# Side-chain replacements in a minibinder against a cupin domain

The target is an (S)-ureidoglycine aminohydrolase cupin domain-containing protein from Actinomycetes: MTELLPNSVVHATSLDLTPERVPAGQSVQGEPRTGSTTLTDFHGVEVGVWEMTPGVATDVEVDEVFIVLAGVATIEFADDTPVLQVGPGDVVRLAAGAETVWTVTETVRKVYLTS

The starting binder has 76 residues: DSDDEEEEEFKAEFAALIAEYIALLEEVRATGDDDPELEEKLAEARKKLREALKEYFKYRYGKAGLARSRSSAFSQ

Co-folded model of the target and the binder:
Amino acid sequence: MTELLPNSVVHATSLDLTPERVPAGQSVQGEPRTGSTTLTDFHGVEVGVWEMTPGVATDVEVDEVFIVLAGVATIEFADDTPVLQVGPGDVVRLAAGAETVWTVTETVRKVYLTS
Amino acid sequence: DSDDEEEEEFKAEFAALIAEYIALLEEVRATGDDDPELEEKLAEARKKLREALKEYFKYRYGKAGLARSRSSAFSQ
């Protein structure tokens, strides 16, 4: 029922995202959970909110920009890309196909934009 | 059954590398300045982690006939 309607506000930091366990093949340490919800499609760009609880998990990324609302995460890449350490207020770009491991020590929540 | 024993050993080694790397990264940030020995340990741990990451992704996604997991588990 949460949707970002015209002339409205969604309080993204307090949304209940109902996180579920990261698939076993992507979970490296701990029992991290992720959850997300789409807020709107803005001119072909999906705008949503996502979170990951503490733990370590791998992924192959989609092309996106995100803004961190809360928490702390370290993103290491399989190639020579320098490590990203991200926290509240940071704006981050991930390219499609990037092979990553996320290490989360404090539940990270982000607003993301992807197409 | 021990069919998954090799995978569990790999995950354990991978987790240990990540734990070592993250601990060193935090120690470097907490120190706040030049400690060449600590920086060298961090660089070595990072190198080992990257090699493990390359092997992980080659194994999980590089085999013929394996369906790729949706990468949107973290962002969609």

The site is mostly strand and loop surface. It mixes acidic target residues (D59, E76, D79, D80, E99) with small aliphatic ones (V28, V60, A78, V83, V101) and several threonines. The binder meets it with two helices and a C-terminal tail. All structures and changes in binding described here are computed, and none is measured.

## Step 1: K54V and F57V

These helix 2 replacements are predicted to destabilize the complex severely, so the starting design remains the running best. Binder K54 rests against target A78, while F57 spreads over target D59, V60, A78, E99 and T100. Short, branched valines may lack the reach, but the variant has no reliable placement to inspect.

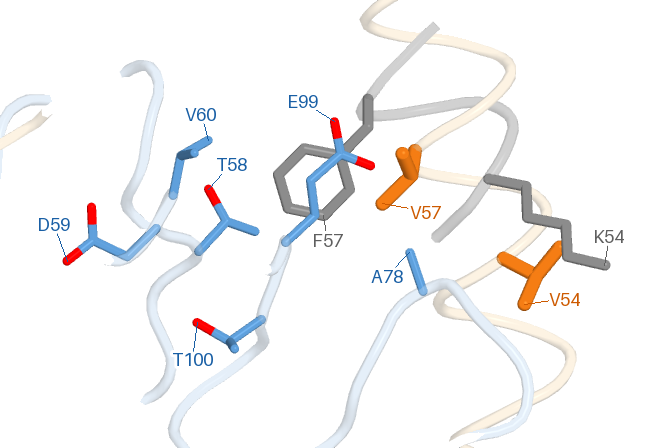
F57V and K54V near target V60, A78 and E99, with old side chains gray, new ones orange and target residues blue. Dashes in these pictures mark polar contacts in a single prediction; the text follows the consensus of the predictions, so the two can differ.

## Step 2: L25R and F57N

The variant ranks level with the running best and is set aside. On helix 1, R25 only grazes target Q85, where leucine packed. N57 gives up the ring's broad coverage but hydrogen-bonds to target E99, and binder L53 picks up target T58 and T100. These gains may offset the lost packing.

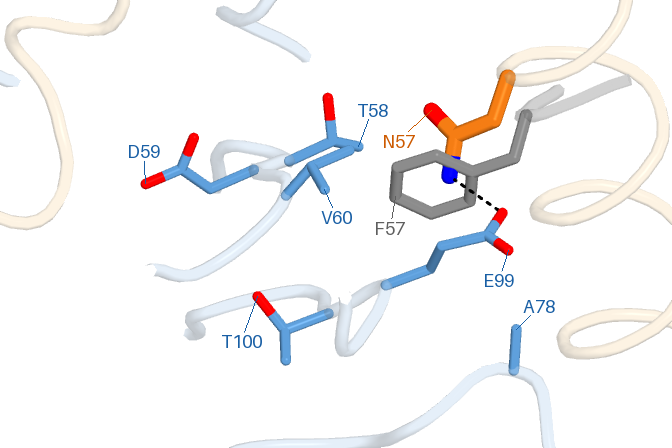
F57N beside target V60, E99 and T100.

## Step 3: F57L and R60K

This pair ranks far lower. On helix 2, leucine replaces the broad ring with a smaller hydrophobe, and lysine replaces an arginine lying against target G25. Both look conservative, yet no dependable bound structure emerges, and their effects cannot be separated.

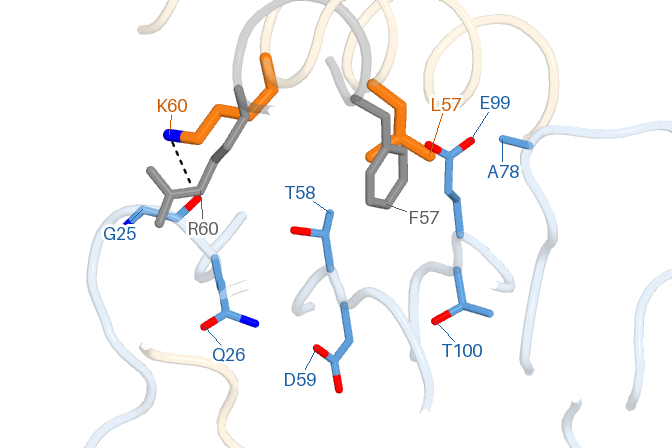
F57L and R60K near target G25, D59 and E99.

## Step 4: K11F and L53R

Strong destabilization is predicted, with the binder's position left uncertain. K11, on helix 1, donates a hydrogen bond to the backbone of target A24, which phenylalanine cannot do. L53, on helix 2, sits against target E76, A78 and V101, a partly nonpolar patch that may accommodate a charge poorly.

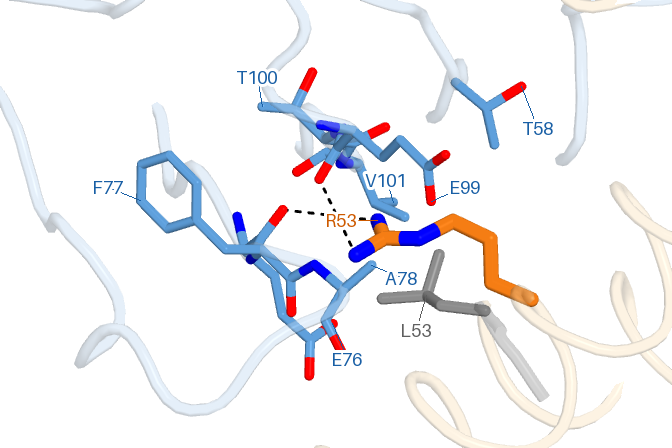
L53R among target E76, A78 and V101.

## Step 5: F14I and L49F

The variant ranks lower and is dropped. Binder F14, on helix 1, covers target V28 and T58, and L49, on helix 2, leans on target E76. One side chain shrinks as the other grows, and without a trustworthy model neither can be blamed.

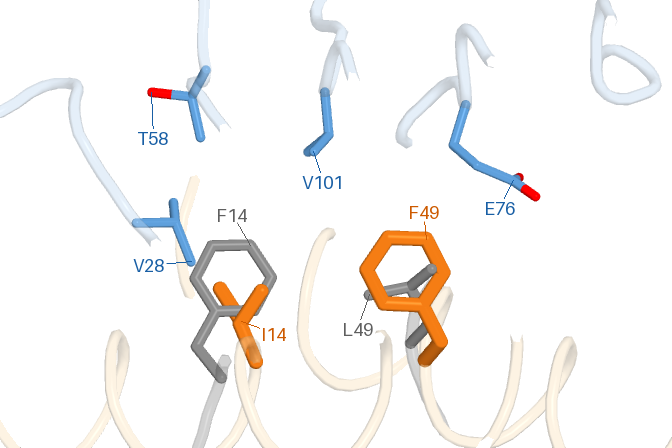
F14I and L49F near target V28, T58 and E76.

## Step 6: R50K and Y61R

These helix 2 replacements are predicted to stabilize the complex, and both enter the running best. Binder R50 paired with target D80 and hydrogen-bonded to the D79 backbone. K50 instead pairs with target E76 and bonds to the backbone of F77, D79 and T81; a compact ammonium group suits such a cluster of oxygens. R61 trades tyrosine's packing on target V60 for a salt bridge with E99. Either change could supply the gain.

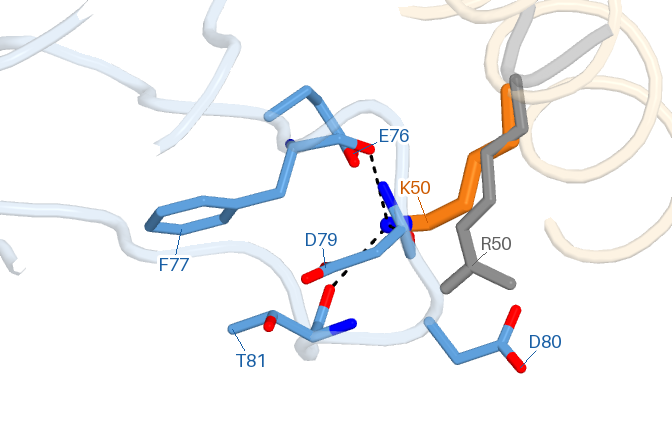
R50K beside target E76, F77, D79, D80 and T81.

## Step 7: K50A and F74Q

The design ranks much lower and has no reliable placement. Alanine removes the lysine's whole polar network. In the tail, glutamine replaces a ring that packs against target V22, T34, W50 and A57 through D59. Either loss could be costly.

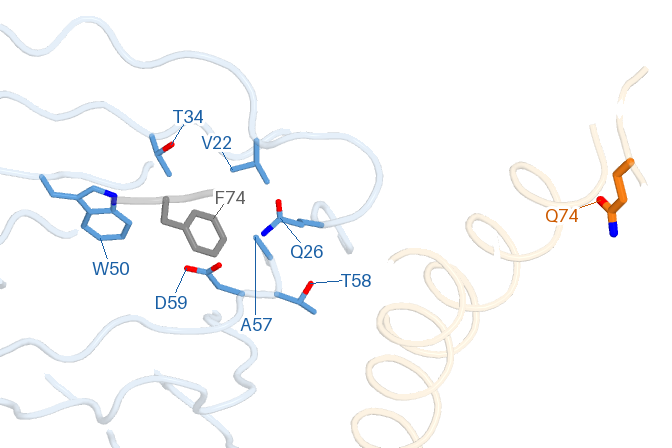
F74Q near target T34, W50 and D59, with the variant laid onto the earlier pose.

## Step 8: L49H and K50F

Changing these helix 2 neighbors is predicted to destabilize the complex greatly. Both original side chains touch target E76, and phenylalanine offers neither a charge for that acid nor donors for the nearby backbone. That is a plausible cause, though the binding geometry is unresolved and histidine may contribute.

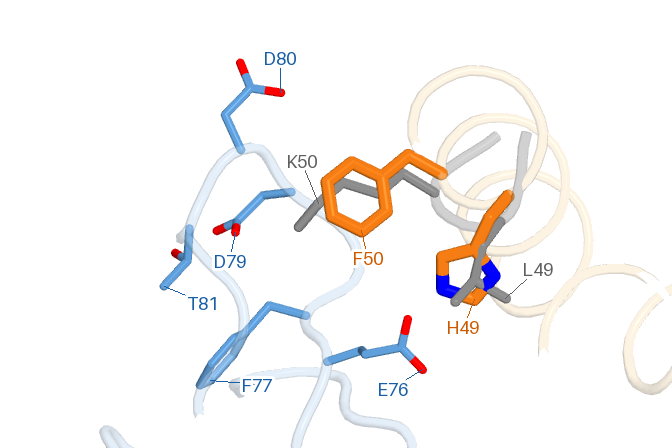
K50F and L49H near target E76, D79 and T81.

## Step 9: Y21F and R61S

The ranking is essentially unchanged, and the running best stays. On helix 1, F21 loses tyrosine's hydrogen bond to target E76 but packs against E76 and V83. S61 loses the salt bridge to target E99. Neither polar link appears indispensable, although added packing by binder F14 and L25 may compensate.

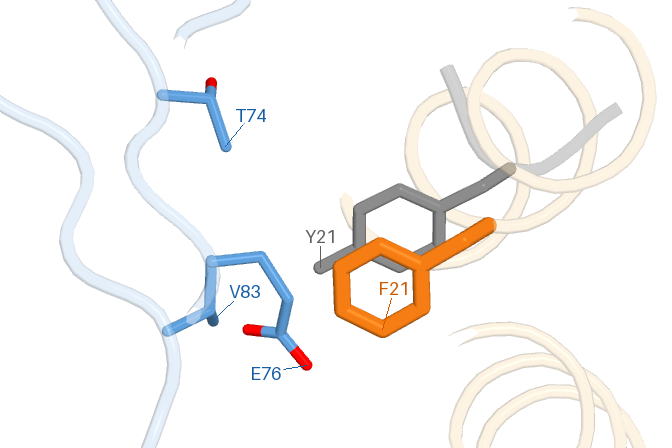
Y21F beside target T74, E76 and V83.

## Step 10: I18L, R70T, A73H and F74N

Together these rank lower. On helix 1, L18 keeps isoleucine's contact with target V56. In the tail, position 70 stays unengaged and 73 remains marginal. The clearest difference is N74, which merely brushes target D59 and E61 where phenylalanine packed widely, so a loosened tail may explain the decline.

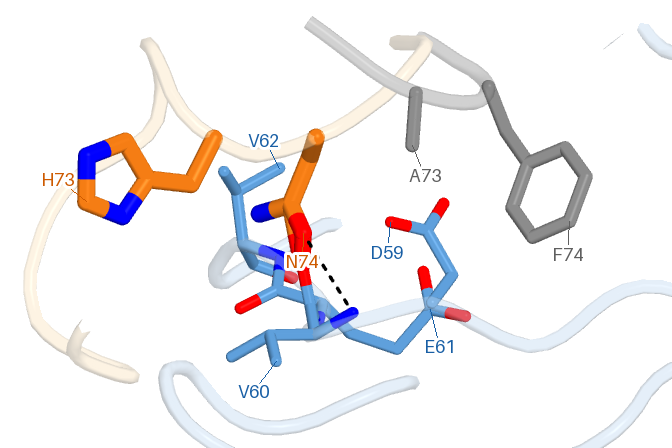
F74N and A73H near target D59 and E61, with the old binder laid onto the new pose.

## Step 11: A15S and F57E

A large destabilization is predicted, and no credible complex forms in the model. A15, on helix 1, only skims target V28 and Q29. Glutamate at binder position 57 would put a negative charge beside target D59 and E99, making repulsion a reasonable suspect.

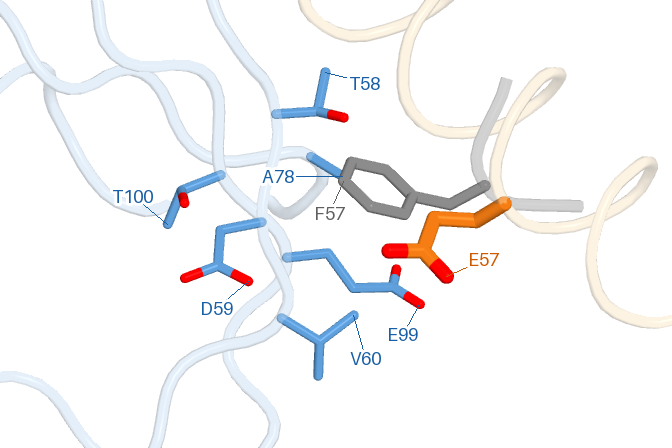
F57E near target D59 and E99, with the variant laid onto the earlier pose.

## Step 12: R46Q and S75M

This variant ranks higher and becomes the running best. On helix 2, Q46 replaces a salt bridge to target E76 with a hydrogen bond and packing. M75 reaches target D59, where serine had no lasting partner. Meanwhile binder F74 leaves target T34, W50 and A57, suggesting that the tail has more than one way to sit.

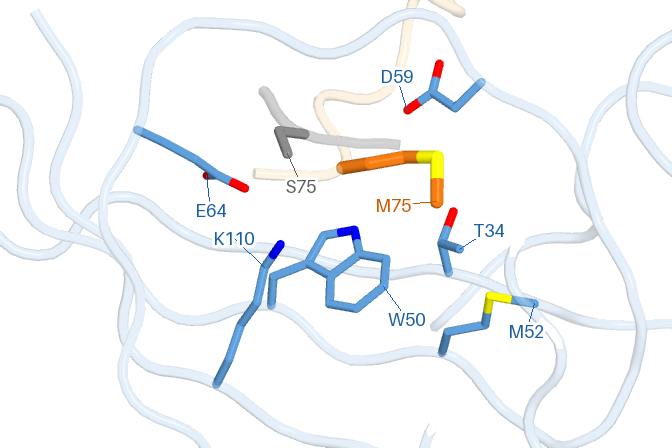
S75M near target T34, W50 and D59.

## Step 13: L25S and R61N

The pair is predicted to destabilize the complex and is discarded. Shorter side chains leave S25 hardly touching target Q85 and N61 without the salt bridge to target E99. Binder I22 also loses target T74. Step 9 tolerated losing that bridge, so thinner helix 1 packing may matter here.

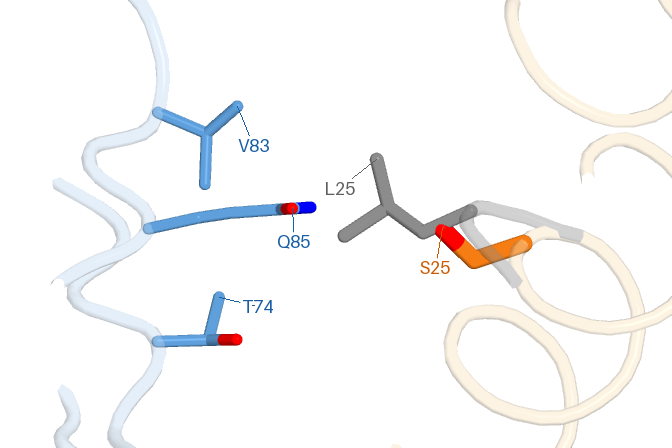
L25S beside target T74, V83 and Q85.

## Step 14: R70K and F74S

No appreciable change is predicted, and neither replacement is kept. These tail positions have no persistent target contact before or after. With F74 already disengaged, removing its ring apparently costs little: a residue's value depends on the current arrangement.

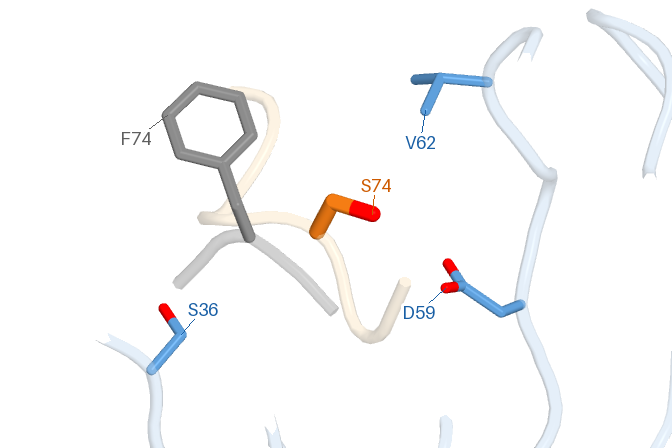
F74S with target S36, D59 and V62.

## Step 15: L53M and S72Y

The design ranks higher, and both replacements carry forward. M53 keeps leucine's contacts with target E76, F77, A78 and V101 and extends to T100. A longer, flexible hydrophobe may fit this patch more closely. Tail position 72 stays off the target, though an indirect contribution remains possible.

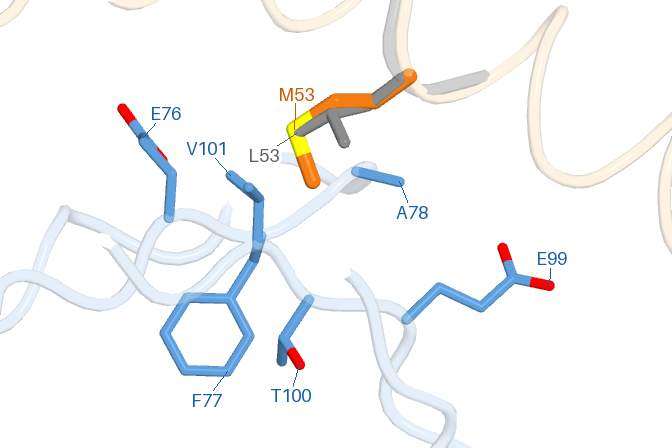
L53M among target F77, A78, T100 and V101.

## Step 16: Q46Y and Q76K

This pair ranks about the same, leaving the running best in place. Y46 gives up the hydrogen bond to target E76 and only skims D79 and D80. At the binder's C-terminus, glutamine grazed target D59, while lysine finds no stable partner. Small gains and losses elsewhere may cancel.

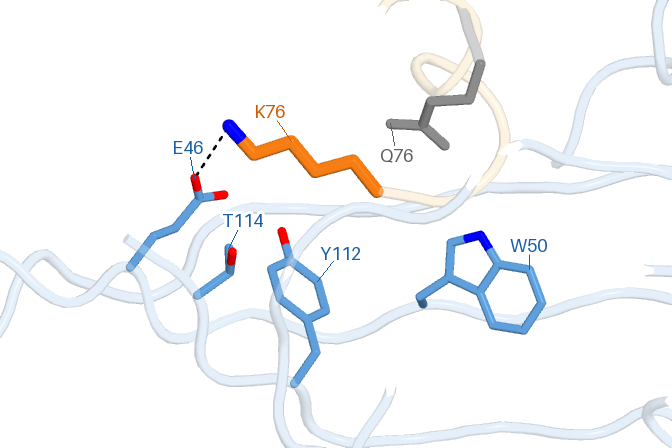
Q76K near target E46 and W50, with the old binder laid onto the new pose.

## Step 17: F14I, Y21W, L25R and Q76R

The combination is predicted to stabilize the complex and becomes the running best. Binder R76 forms a salt bridge with target E46, perhaps because arginine reaches farther than the lysine tried earlier. Helix 1 mostly sheds contacts: I14 keeps target V28 but loses T58, W21 keeps V83 but loses E76, and R25 only brushes T74 and Q85. Binder E7 and K50 gain packing on target G25 and A78, respectively. No single replacement can take the credit.

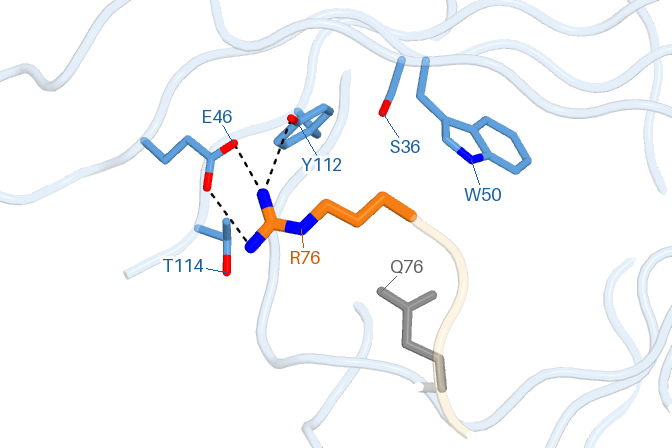
Q76R near target E46, W50 and Y112, with the old binder laid onto the new pose.

## Step 18: F57Y and F74L

The variant ranks lower. Y57 hydrogen-bonds to the backbone of target D59 and T100 but packs less widely than phenylalanine, and binder Y56 loses its hydrogen bond to target T58. Position 74 gives up only a faint contact. The added hydroxyl may disturb the fit more than its bonds repay.

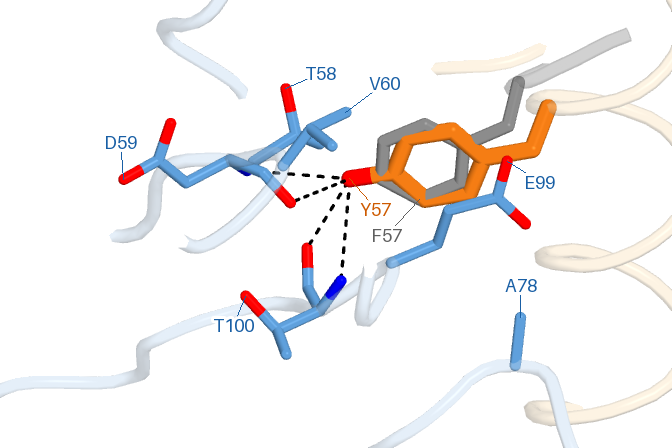
F57Y among target T58, D59, V60 and T100.

## Step 19: W21H and R60K

These replacements are predicted to destabilize the complex and are not kept. H21 retains target V83 and hydrogen-bonds to E76, while K60 bonds to the backbone of target G25, which arginine only grazed. However, binder K50 loses its salt bridge to target E76 and its packing on A78, which may outweigh those additions.

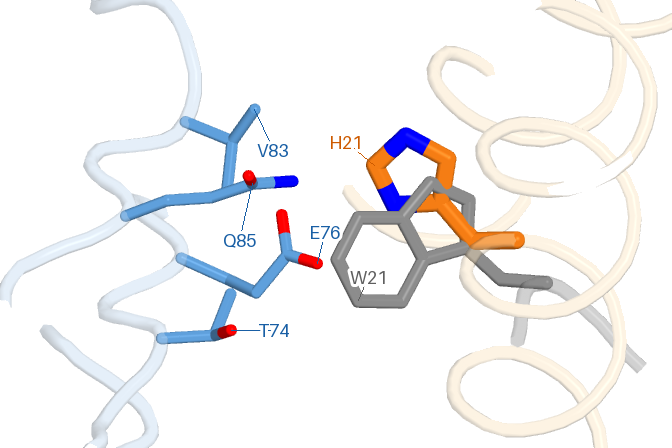
W21H beside target E76, V83 and Q85.

## The final design

The best design comes from step 17. It carries F14I, Y21W, L25R, R46Q, R50K, L53M, Y61R, S72Y, S75M and Q76R, ranks far higher than the start, and has a confidently predicted interface.

Its sequence is: DSDDEEEEEFKAEIAALIAEWIALREEVRATGDDDPELEEKLAEAQKKLKEAMKEYFKYRRGKAGLARSRSYAFMR

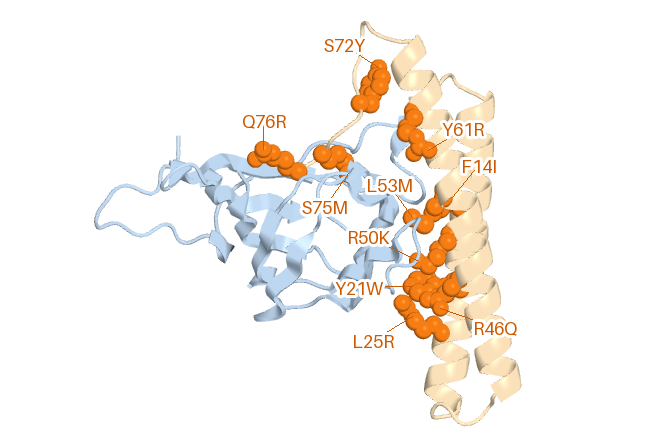
The final complex, with the target pale blue, the binder pale orange and side chains that differ from the start as orange spheres.

## What this target wants

The predictions favor an interface centered on helix 2. Lysine at binder position 50 engages target E76 and the neighboring backbone. Methionine at 53 covers the patch around target A78 and V101, and phenylalanine at 57 spans T58 to V60, E99 and T100. Binder Y56, never varied, hydrogen-bonds to target G25 and T58.

Around this core, favored designs place arginines at 61 and 76 opposite target E99 and E46, and methionine at 75 against target D59. On helix 1, K11 bonds to target backbone, while hydrophobes at 14 and 21 cover target V28 and V83.

The predictions argue against nonpolar residues at 50, arginine at 53, and valine, leucine, glutamate or tyrosine at 57, although asparagine there is tolerated in one pairing. Because every replacement came with others, these preferences remain inferences. They also suggest caution about adding hydrogen bonds at the expense of existing packing or the K50 network.